# Fitting a nanobody to a BetR domain

A histidine stands out among the alanines of a mostly helical patch on the target, a BetR domain-containing protein from Actinomycetes. The binder facing it is a nanobody. Nothing here was tested in a lab: all structures and changes in binding are computed.

Target sequence: MSLDDRVRSAVAALLHATGETQTELAAALGVSQAQVSRRQSGTAVWSLADCDAVAAHYGIDVLDLVAGPTRASEALPPGRRRTTSRSAVVQEGGAR

Starting nanobody: EVQLVESGGGLVQAGGSLRLSCVASGIAQFRESTAWYRQPPGNERDWVATINGDQQFYADSVKGRFTVSRDNAKNTLYLQMNSLEPEDTATYYCWDVWAMIWGQGTLVTVSS

This is the structural model for those sequences.
């Protein structure tokens, strides 16, 4: 599994474990949902700076994020885990 | 040396307001996404608001009450917090993607 594949899979695992949507993650990172979607589909990559921001957002070590979905999910703090699969997302400023 | 220093925290009554500041020093520049996070006592750090260029983003729990802004001339990130609730009690941190660092945090206590 390539490093790019590990990061992409780790982000997917974290979204699932937290119940966050790609739109919610994008808001936290200050990027468009389309940018997150392209990274998750493999048509763009998660940069090193993006990995630091994702890790900071989920409260995990970036090294656990880049190790892949199992390590990232295990590192996720219990309080970040959700029992519901939905969250409301509110966005201001730009549209897309 | 690059540092982020938060200030403006304190004790406030429910319904009150506070303005937090985060000053970057050294070579840090608020050129990319810059964010506020908060850590309630005994809980994990949680996202509050992000600013990138002209766009501002907010967690649902603070939308309509908090406003994030940035003054690039002063290298300062702000968080205006209105209609504060006891659930807003936390240590507030700023995060700068470019510098990849956290500030030391400023404590906000909201009493009922």
């Amino acid at each position: 599994m390539s490093l790019d594949d590990r990061v992409r899979s780790a982000v997917a695992a974290l979204l699932h474990a937290t119940g966050e949507t790609q739109t919610e993650l994008a808001a936290a990172l200050g990027v468009s949902q389309a940018q997150v979607s392209r990274r998750q589909s493999g048509t763009a990559v998660w940069s090193l700076a993006d990995c630091d921001a994702v890790a900071a957002h989920y409260g995990i070590d970036v090294l656990d994020l880049v190790a892949g979905p199992t390590r990232a999910s295990e590192a996720l703090p219990p309080g970040r885990r959700r029992t519901t699969s939905r969250s409301a997302v509110v966005q201001e400023g730009g549209a897309r | 040396e690059v540092q982020l220093v938060e200030s403006g925290g304190g004790l406030v009554q429910a319904g009150g307001s506070l303005r937090l500041s985060c000053v970057a020093s050294g070579i840090a520049q608020f050129r990319e996404s810059t964010a506020w996070y908060r850590q309630p006592p005994g809980n994990e750090r949680d996202w509050v608001a992000t600013i990138n260029g002209d766009q501002q983003f907010y967690a649902d729990s603070v939308k309509g009450r908090f406003t994030v802004s940035r003054d690039n001339a002063k290298n300062t990130l702000y968080l205006q917090m209105n209609s504060l609730e006891p659930e807003d009690t936390a240590t507030y941190y700023c995060w700068d993607v470019w510098a990849m660092i956290w500030g030391q945090g400023t404590l906000v206590t909201v009493s009922s």

Numbering runs sequentially along each chain, not by an antibody scheme. Substitutions are always in the nanobody, and each step is compared with the parent sequence, the best design so far.

At the start, nanobody framework residues Y37 and W47 meet the target's H57, E44 lies against target P77, G79 and R80, and W95 and W102 cover target A56. The loops CDR1 and CDR2 face target A27 to G30, while CDR3 reaches target D52.

## The loops around target A27 to G30 and D52

What follows from S to T at position 33, T to L at 50, N to G at 52 and M to L at 100?

Result: predicted binding is much weaker, with no reliable pose. The original S33, T50 and N52 hydrogen-bond to the backbone of target L29, A28 and G30, respectively. Leucine and glycine lack side chains that can do this, a possible cause.

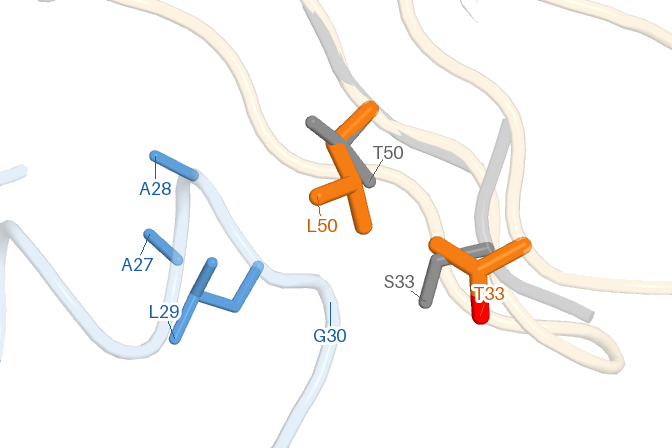
T to L at 50 and S to T at 33, overlaid on the parent pose near target A27 to G30, with old side chains gray, new ones orange and the target blue. Each close-up shows one of several predicted models, with close polar atoms joined by dashes; the text goes by what most predictions agree on, which may be fewer bonds.

How about E to D at position 32, S to L at 33, Q to G at 55 and F to Y at 57?

Result: the variant is predicted to bind far more weakly and cannot be placed confidently. Positions 32 and 55 have no stable contacts in the parent, while S33 bonds to target L29 and F57 rests on target A27 and G30. The four effects cannot be separated.

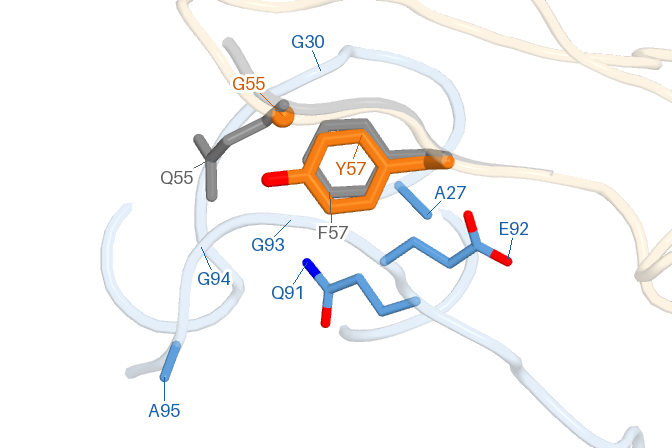
F to Y at 57 and Q to G at 55, overlaid on the parent pose near target A27, G30 and Q91 to A95.

What does CDR3 make of W to Y at position 98 and M to R at 100?

Result: predicted binding is stronger, and this becomes the parent sequence. Methionine only rests against target D52; positively charged arginine forms a salt bridge with it and also reaches target A49. Position 98 makes no lasting contact either way, so arginine is the likelier contributor, though it is not isolated.

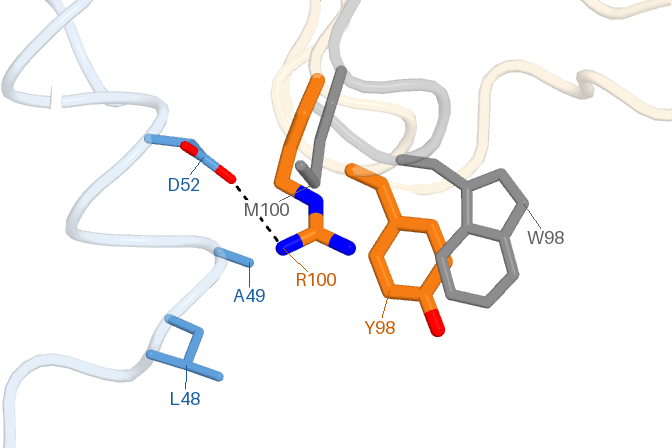
M to R at 100 and W to Y at 98, with target L48, A49 and D52.

What about S to G at position 33, T to S at 50, F to V at 57 and V to Y at 97?

Result: much weaker binding is predicted, and the pose is uncertain. Glycine removes a hydroxyl from the backbone of target L29 and G30, and serine and valine offer less surface to target A28 and A27. Tyrosine adds bulk where V97 grazes target A49 and A53. Any of these could matter.

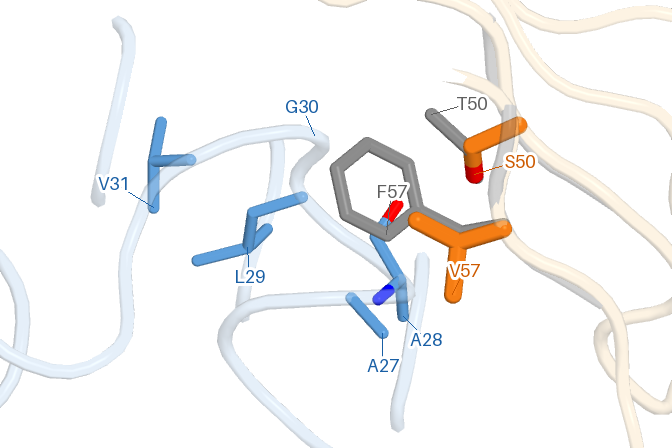
F to V at 57 and T to S at 50, overlaid on the parent pose near target A27 to V31.

How do T to V at position 50 and R to K at 100 fare?

Result: predicted binding becomes far weaker, without a dependable pose. Valine has threonine's shape but no hydroxyl for the backbone of target A28. Lysine keeps the charge facing target D52, so the missing hydroxyl is a reasonable, unproven suspect.

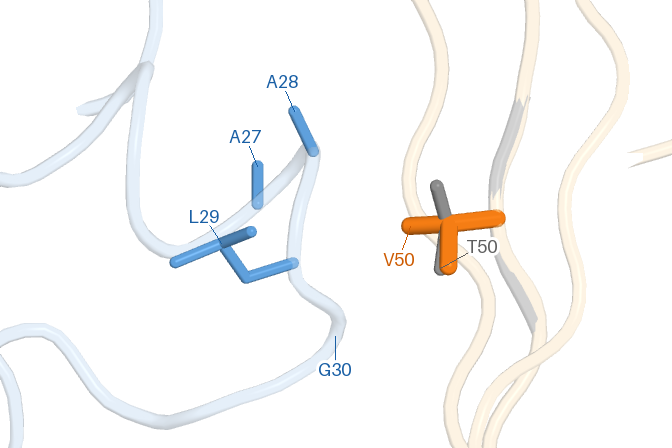
T to V at 50, overlaid on the parent pose near target A27 to G30.

What happens with F to S at position 57 and R to G at 100?

Result: binding is predicted to be much weaker. The pose shifts, and S57 touches target A27 and bonds to its backbone but gives up the ring's contact with target G30. Glycine loses target A49 and D52. One new hydrogen bond apparently cannot offset the combined losses.

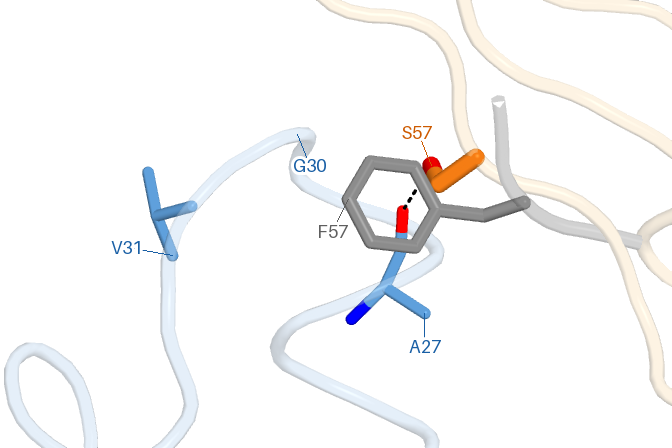
F to S at 57, with target A27, G30 and V31.

Where do T to N at position 50, N to T at 52, F to Y at 57 and R to D at 100 lead?

Result: to far weaker predicted binding and no trustworthy pose. Both side chains bonded to the backbone of target A28 and G30 change shape, and a negative charge replaces the partner of target D52, plausibly repelling it.

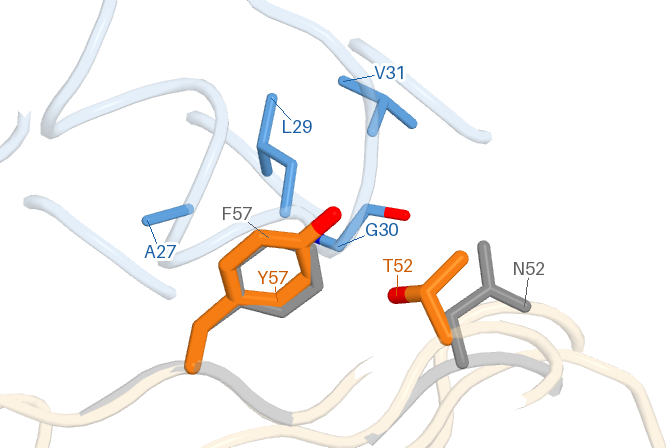
F to Y at 57 and N to T at 52, overlaid on the parent pose near target A27 and L29 to V31.

And T to Q at position 34, N to K at 52, F to Y at 57 and V to F at 97?

Result: stronger binding is predicted, and all four carry forward. F97 settles against target L29 and A53, where valine only skimmed A49 and A53. K52 keeps the backbone bond to target G30 with less packing, Y57 preserves the ring's contacts, and Q34 remains unengaged. Nanobody S33 loses its bond to target L29. Better hydrophobic filling by F97 may explain the gain.

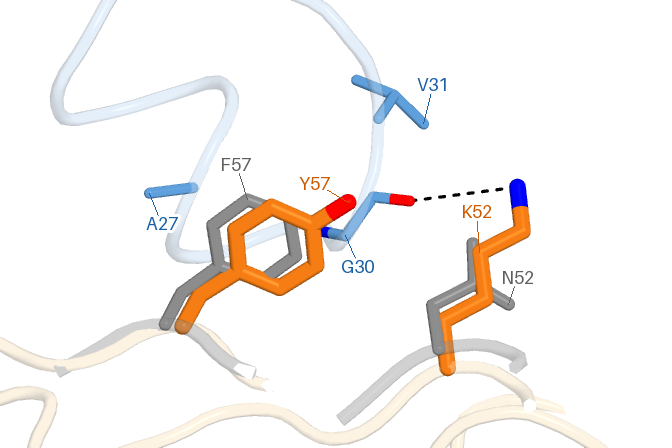
F to Y at 57 and N to K at 52, with target A27, G30 and V31.

What is the effect of Y to F at position 57 with R to G at 100?

Result: predicted binding is about the same, so the parent stays. Either ring covers target A27 and G30. The salt bridge disappears, but nanobody W95 now touches target D52, perhaps compensating. This suggests that losing the ring hurt the earlier serine and glycine pair, although its parent differed.

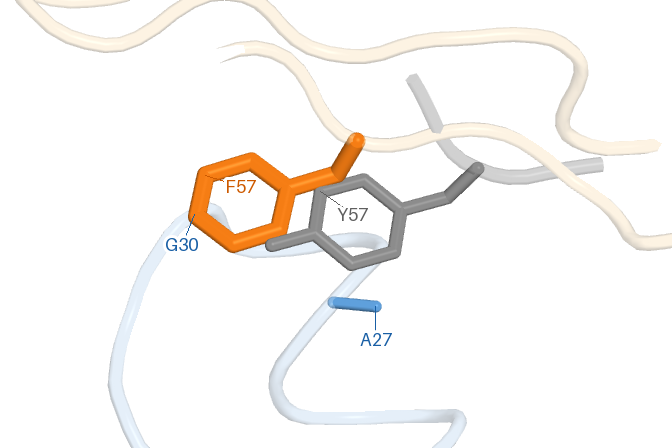
Y to F at 57, with target A27 and G30.

## CDR3 and CDR1 beside target L29 and D52 to A56

What does R to E at position 100 do alone?

Result: it makes predicted binding much weaker, leaving no credible pose. Since glycine is tolerated here, repulsion from target D52 is a better explanation than the lost salt bridge alone.

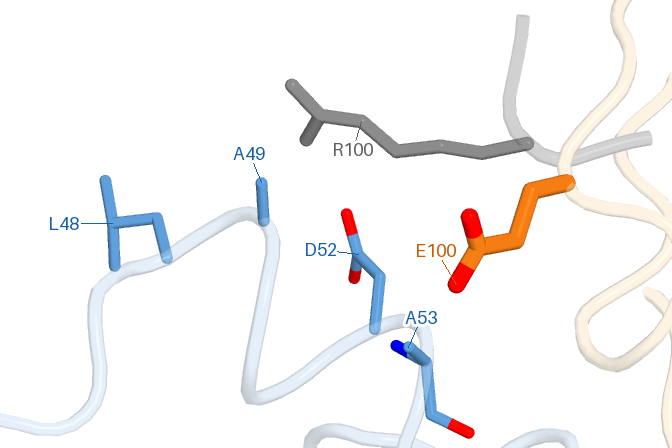
R to E at 100, with target L48, A49, D52 and A53.

What comes of R to S at position 31, S to Y at 33, Q to L at 34 and F to I at 97?

Result: far weaker binding is expected, and no pose is convincing. The three CDR1 residues have no regular contacts to lose. Isoleucine may cover target L29 and A53 less well than phenylalanine, or tyrosine may crowd the interface.

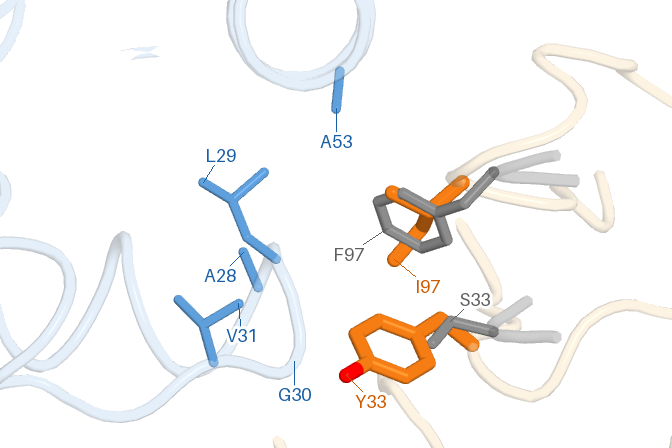
F to I at 97 and S to Y at 33, with target A28 to V31 and A53.

How does W to Y at position 95 turn out?

Result: predicted binding is far weaker, with the placement unresolved. Tryptophan lays a broad double ring over target A56, and the smaller tyrosine probably cannot fill the same space.

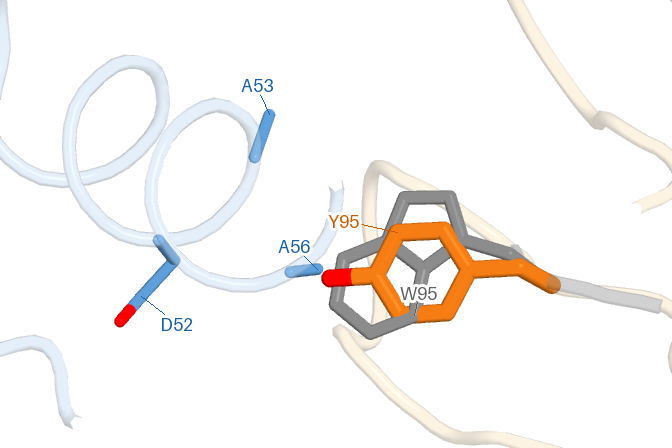
W to Y at 95, overlaid on the parent pose near target D52, A53 and A56.

What about S to L at position 33 by itself?

Result: binding is predicted to be stronger, giving a new parent sequence. Serine has already lost its hydrogen bond, and leucine lightly brushes target L29 and G30. That hydrophobic touch may help, though it is slim evidence for the gain. The same substitution belonged to a much weaker variant earlier, so context seems to matter.

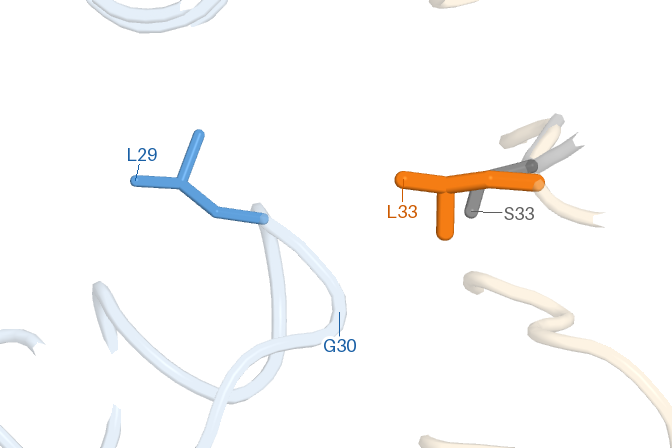
S to L at 33, with target L29 and G30.

## The rim at target A27 to G30

What follows L to M at position 33 and T to G at 50?

Result: much weaker predicted binding, with no settled pose. Methionine stays hydrophobic beside target L29, but glycine can supply neither threonine's hydrogen bond nor its packing at target A28, the likelier loss.

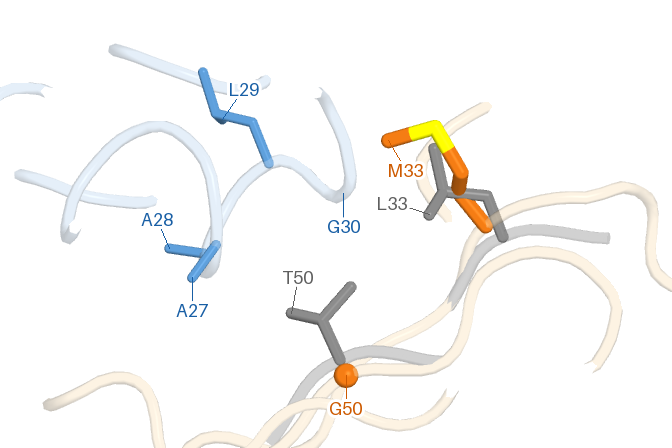
T to G at 50 and L to M at 33, overlaid on the parent pose near target A27 to G30.

How about L to P at position 33, T to R at 50, Y to L at 57 and R to N at 100?

Result: predicted binding is far weaker and the pose doubtful. Proline constrains CDR1, arginine brings bulk beside target A28, the ring over target A27 goes, and target D52 loses its charged partner. No single cause can be assigned.

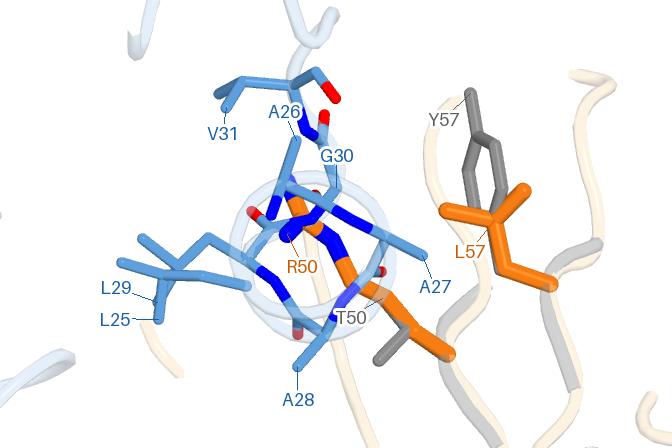
T to R at 50 and Y to L at 57, overlaid on the parent pose near target L25 to V31.

What does F to L at position 97 change?

Result: the variant is predicted to bind much more weakly. Leucine keeps target A53 but misses target L29. Nanobody R100 also loses target A49, while K52 gains packing on target G30. The larger ring appears necessary to span L29 and A53.

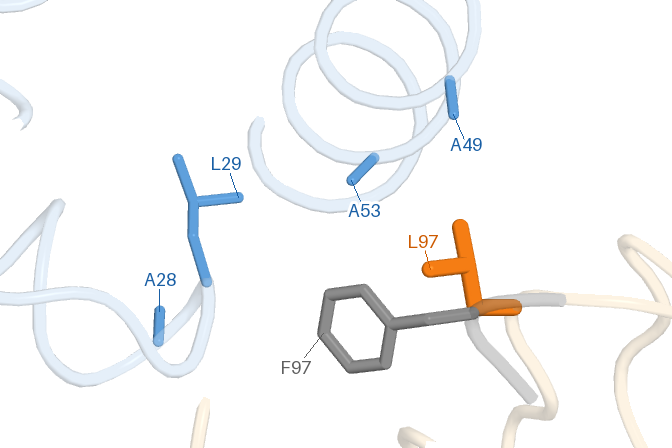
F to L at 97, with target A28, L29, A49 and A53.

## The whole interface

The best design carries L33, Q34, K52, Y57, F97, Y98 and R100. Its pose is confidently modelled, and its predicted binding is far stronger than at the start.

Final nanobody: EVQLVESGGGLVQAGGSLRLSCVASGIAQFRELQAWYRQPPGNERDWVATIKGDQQYYADSVKGRFTVSRDNAKNTLYLQMNSLEPEDTATYYCWDFYARIWGQGTLVTVSS

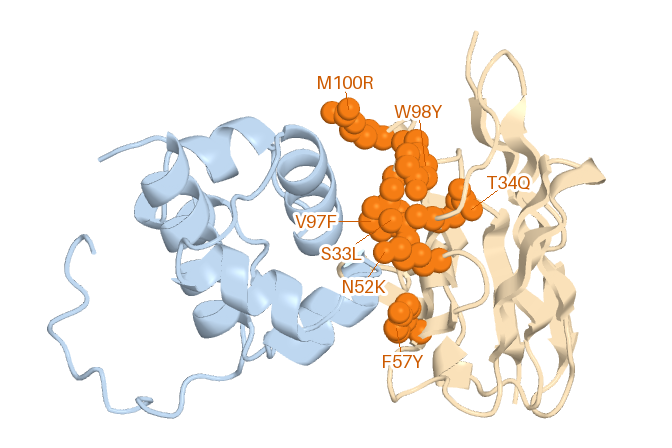
The final complex, with the target pale blue, the nanobody pale orange and changed side chains as orange spheres.

The predictions favor broad aromatic side chains over this target's small residues: nanobody W95 on target A56, F97 across target L29 and A53, and F or Y at 57 over target A27 and G30. With F97 present, leucine is preferred to serine at 33. They also favor keeping T50 and a hydrogen-bond donor at 52 for the backbone of target A28 and G30, though neither position is varied alone. Arginine at 100 suits target D52, but its salt bridge appears dispensable in the later design.

Nanobody Y37, E44, W47 and W102 hold their contacts throughout the comparison of start and finish but are never varied; neither is D60, which sits near the like charge of target E24. The predictions argue against an acid at 100, smaller side chains at 95 or 97, and giving up T50 or the ring at 57.